The binder covers the face of a β-sheet and a neighboring helix on membrane-associated Zn-dependent protease 1 from Pseudomonas. The sheet offers glycines, exposed backbone and hydrophobic side chains, while the helix mixes charged and nonpolar groups.

Target sequence: MQSWAAGELHLNFHMGGSTNGSGFVGGTLINTGDEPVAHSYLVVTLLDAQCRPLRSVMESFDSIAAGQERSFRIAVGSDLKRYRLLSIKGFDAEGFELVAVDDSEAILKAREAEERAYCAQGKRSAAS

Starting binder, a nanobody: QVQLQESGGGLVQAGGSLRLSCAASGSISSIKRMDWDRQAPGKQRELVATITISGNTFYADSVKGRFTISRDNAKNTVYLQMNSLKPEDTAVYYCNAGRSLFFINDDKYWGQGTQVTVSS

Numbering runs sequentially along each chain, not by an antibody scheme. All structures and mutation effects here are computed predictions, not measurements. Each variant mutates the reference, the best binder so far.

Can I order K32V+F102Y without worrying about losing binding? Yes, predicted binding improves, and this becomes the reference. V32 rests against target R111, which the lysine only grazed, perhaps because like charges repel. Y102 leaves target H14, keeps Y83 and L108, and adds R84, E115 and a backbone hydrogen bond with Y83. Either mutation could be responsible.

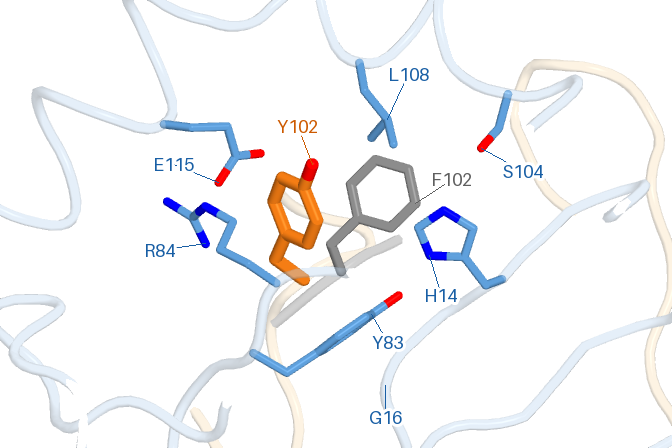
F102Y, with the old side chain gray and the new one orange, among blue target residues including Y83, R84, L108 and E115. Each close-up shows one of several predicted models, with close polar atoms joined by dashes; some don't hold up in repeat predictions, and the text doesn't count them.

For L101D+Y102G, which way does predicted binding move? Sharply downward. D101 trades leucine's contacts with target M15 and G16 for R82 and R111. G102 keeps its backbone bond to target Y83 but has no ring to pack, and the binder shifts position. Losing nonpolar bulk is a plausible cause.

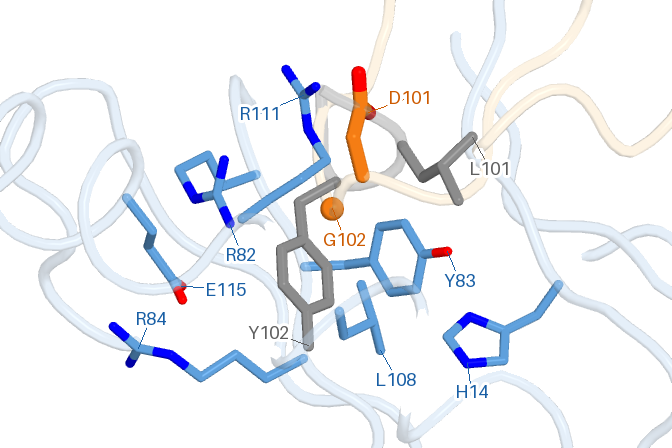
L101D+Y102G near target R82, Y83, L108 and R111.

After F103L+I104L, is the binder expected to bind more or less avidly? Less avidly, it seems. L103 retains target R82 but loses Y118. L104 keeps the backbone bond to target K81 while exchanging G23 and R82 for G16 and Y83. Both remain hydrophobic, so shape may matter here.

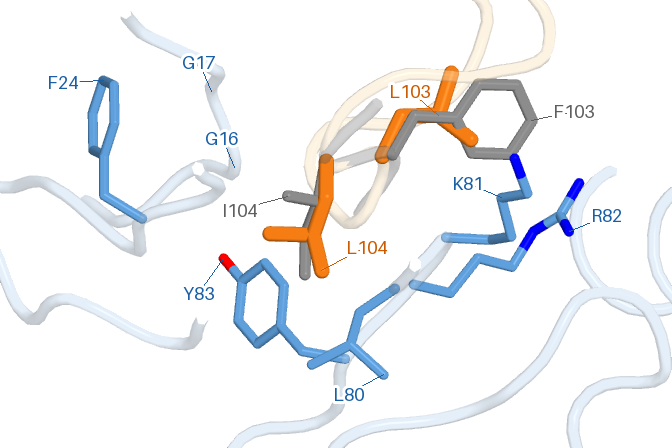
F103L+I104L beside target G16, L80, K81 and R82.

Would V32W+Y102F be a stronger or a weaker candidate? Weaker, by prediction. W32 adds target I107, but F102 exchanges target R84 and E115 for H14, and binder R99 loses its backbone bond to target R111. Tyrosine's hydroxyl may suit those charged neighbors, though W32 could also be at fault.

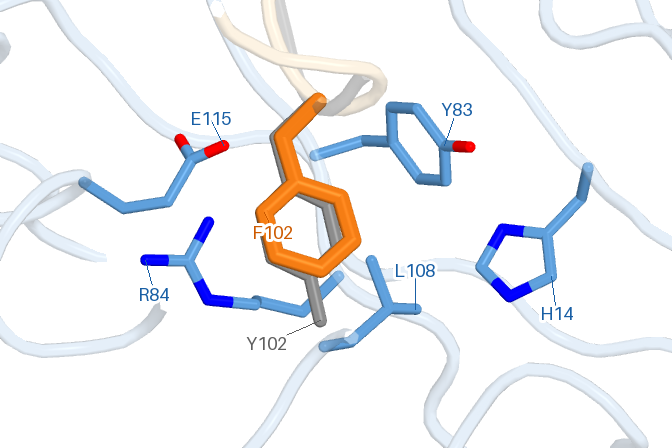
Y102F among target H14, Y83, R84 and E115.

Can I order R99F without risking binding? Yes, predicted binding holds about steady, and the reference stays. Both residues lie against target Y118 and bond to R111 through their own backbone, suggesting that the binder's charge here is dispensable.

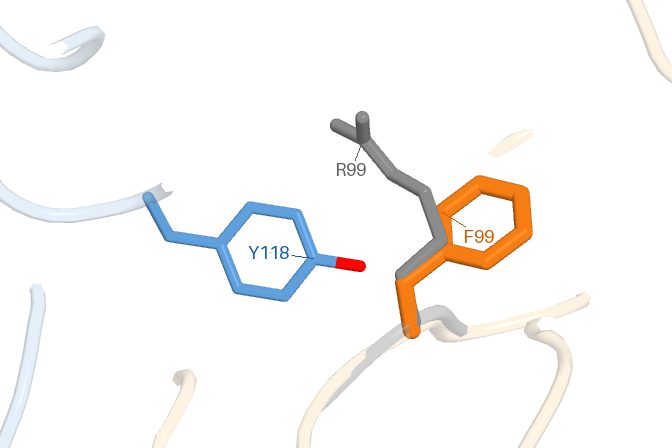
R99F next to target Y118.

In which direction does F58V+I104Y send predicted binding? Steeply downward. In the reference, F58 spreads across target F13, M15, F24, G26, G27 and R73, while I104 sits against target G23 and L80 through R82. The variant cannot be placed reliably, so no new contacts explain the drop.

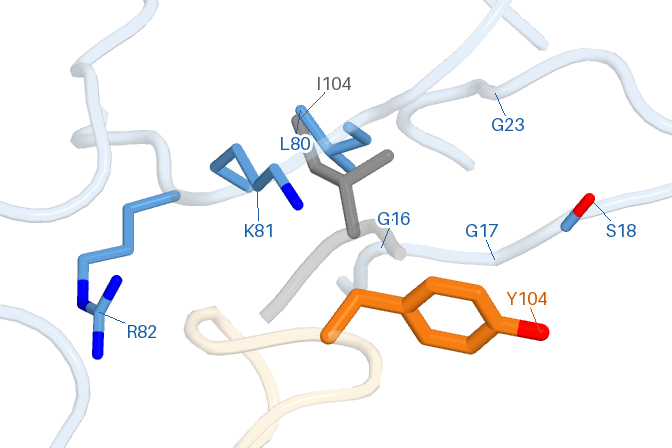
I104Y with target G16, S18, L80 and K81.

Does N56M+I104Y make binding more or less avid? Far less avid, as modelled. M56 keeps target F13 and adds N12. Y104 abandons the target's L80 to R82 stretch, including the K81 backbone bond, for G16 through S18. That displacement may be costly, although M56 could contribute.

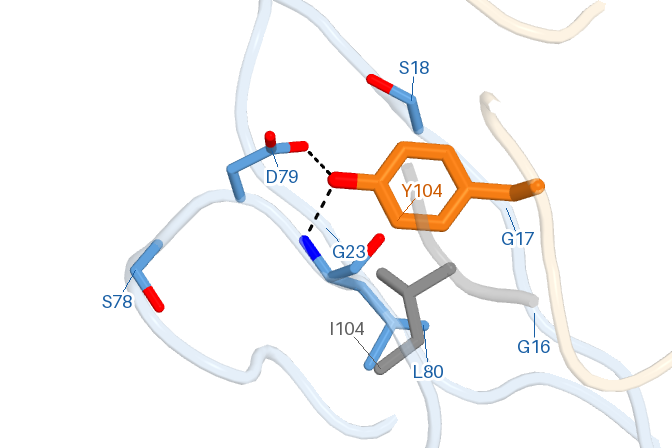
I104Y near target G16, G17, S18 and L80.

Is S29W+F103T a stronger or a weaker candidate? Stronger, by prediction, and it becomes the reference. W29 only brushes target R111 and E114, and T103 gives up phenylalanine's packing on target R82 and Y118. The benefit may be indirect: binder N105 now hydrogen-bonds to target K81, and binder D107 forms a salt bridge with target R82.

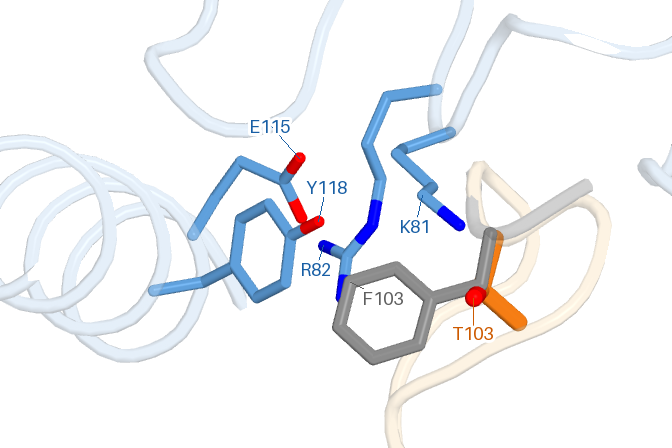
F103T beside target K81, R82, E115 and Y118.

Is N56I+D107W safe to order? No, predicted binding drops greatly. I56 still touches target F13 but cannot make asparagine's hydrogen bond to N12. W107 lies along target E114, E115 and Y118 but forfeits the R82 salt bridge. Added packing apparently cannot replace these polar links.

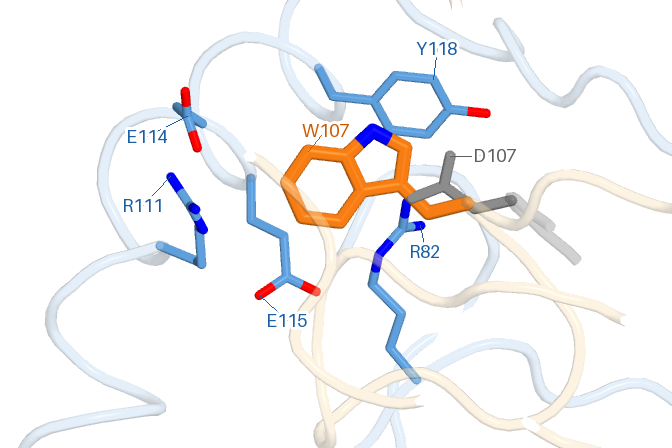
D107W near target R82, E114, E115 and Y118.

Which way does predicted binding go with W29N+L101K? Far downward. N29 loses tryptophan's glancing contacts. K101 keeps the backbone bond to target G16 and gains a hydrogen bond to target S104, but leaves M15. As with aspartate, a charge probably suits this nonpolar spot poorly, though neither is tested alone.

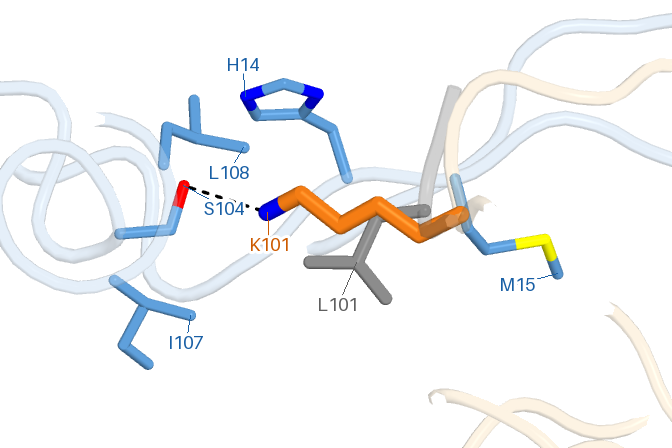
L101K among target M15, S104 and L108.

After T50M+Y102W, is binding more or less avid? Less avid, the prediction suggests. M50 settles against target F13 and M15, and W102 gains target H14 and I107 but loses R84. Elsewhere, hydrogen bonds to target N12, T19 and R111 disappear, so the added bulk may disturb the wider fit.

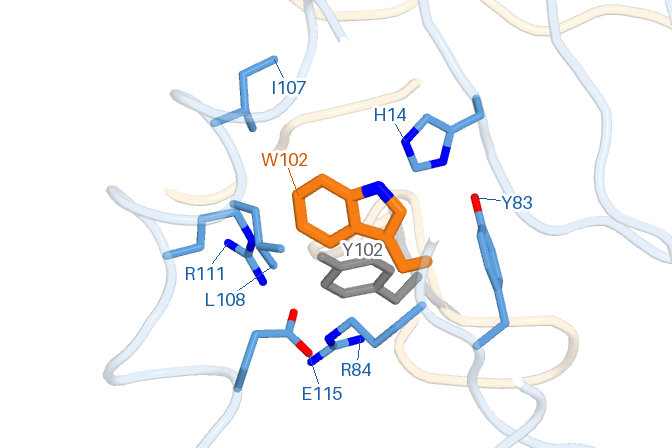
Y102W among target H14, Y83, R84 and I107.

Would R33Q make a stronger or a weaker candidate? Much weaker, as computed. Glutamine preserves the hydrogen bond to the target's G16 backbone but not the packing on M15. Binder L101 also loses both target residues, suggesting that arginine's long side chain helps hold CDR3 in place.

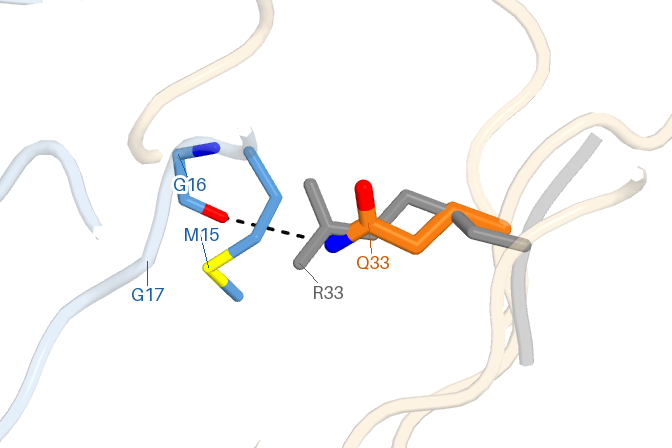
R33Q beside target M15, G16 and G17.

Can I order N56H+D106S and expect to keep binding? No, predicted binding falls heavily. H56 retains the contacts with target N12 and F13. S106 still hydrogen-bonds to target Y118 but loses aspartate's packing on K81 and Y118, and binder N105 loses its K81 bond. Removing an acid near this lysine may matter, but histidine is not cleared.

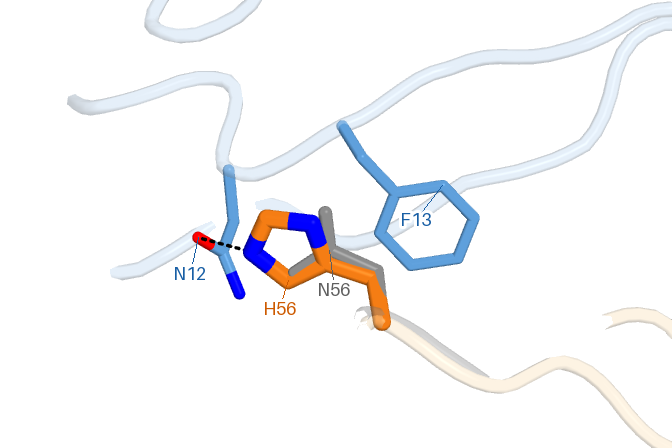
N56H next to target N12 and F13.

For S54E+D107E, what is the direction of any predicted change in binding? Strongly downward. E54 gains packing on target I107, whereas binder E107 loses aspartate's hold on target R82 and Y118. Glutamate has the same charge but is longer, so geometry may count. Binder N56 also loses its bond to target N12.

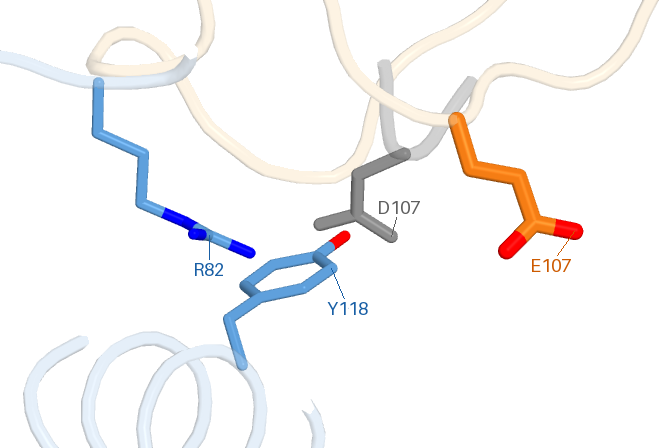
D107E near target R82 and Y118.

With I104F, does the binder hold the target more or less avidly? More avidly, by prediction, and this becomes the reference. F104 preserves the backbone bonds to target S18 and K81 and extends its packing to G16, G23, F24, V25, V76 and Y83. The ring seems to fill a hydrophobic pocket that leucine would underfill and where tyrosine's hydroxyl may be unwelcome. Binder D106 also gains a salt bridge with target R82.

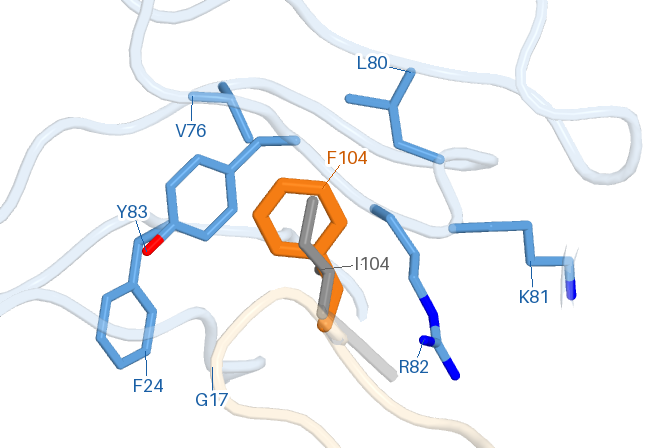
I104F among target F24, V76, L80 and Y83.

Would I31E+N56V strengthen or weaken the candidate? It greatly weakens predicted binding. E31 only skims target R111, while V56 keeps target F13 but loses the N12 hydrogen bond. Binder D106 loses its salt bridge too. The N12 bond is unlikely to be the whole story, since the histidine variant keeps it and also fares badly.

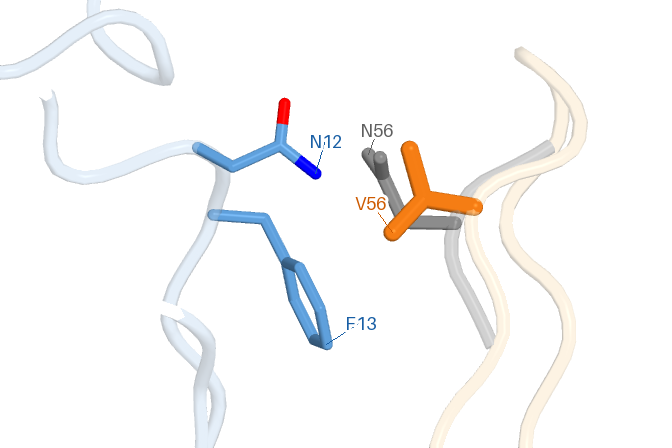
N56V beside target N12 and F13.

Can I order R33N without fear of losing binding? No, a large drop is predicted. Asparagine makes no lasting contact with the target, giving up both M15 and G16. Like glutamine, it is shorter than arginine and uncharged, so reach, charge or both may be needed.

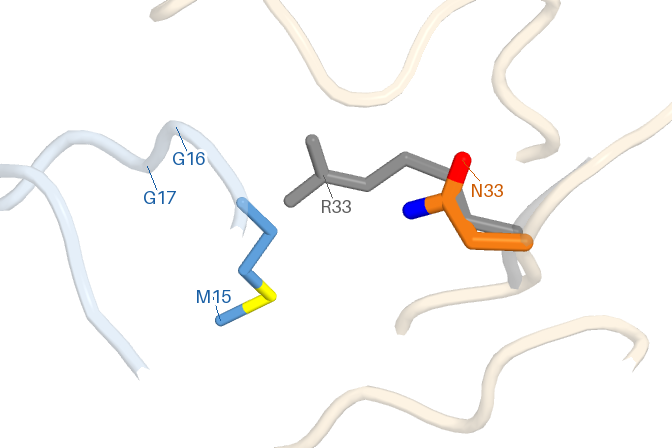
R33N near target M15, G16 and G17.

The best design overall carries S29W+K32V+F102Y+F103T+I104F and is predicted to bind far better than the start, with a confidently modelled interface.

Final sequence: QVQLQESGGGLVQAGGSLRLSCAASGSIWSIVRMDWDRQAPGKQRELVATITISGNTFYADSVKGRFTISRDNAKNTVYLQMNSLKPEDTAVYYCNAGRSLYTFNDDKYWGQGTQVTVSS

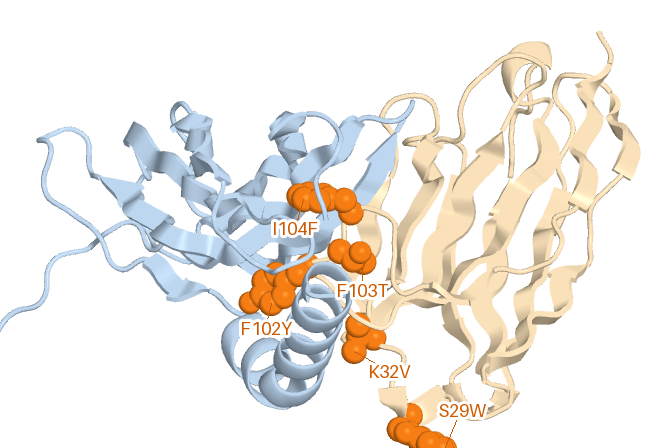
The final complex, with the target pale blue, the binder pale orange and side chains that differ from the start as orange spheres.

The predictions favor a CDR3 that pairs its backbone with the target's strands and anchors side chains beside them: leucine at 101 against target M15 and L108, tyrosine at 102 between sheet and helix, and phenylalanine at 104 in the pocket around target F24 and V76. They also favor arginine at 33 over target M15 and G16. Single mutations support binder R33 and F104 directly, and show that position 99 tolerates phenylalanine.

Paired mutations suggest, less firmly, keeping binder N56 by target N12, aromatic F58 on the sheet, and the short acids D106 and D107 by target R82. Binder framework residues 44 to 47 also contribute contacts but are untested. The predictions disfavor a shorter, neutral residue at 33 and variants with a charge at 101, glycine or tryptophan at 102, or tyrosine at 104, as well as extra bulk that comes at the cost of polar bonds.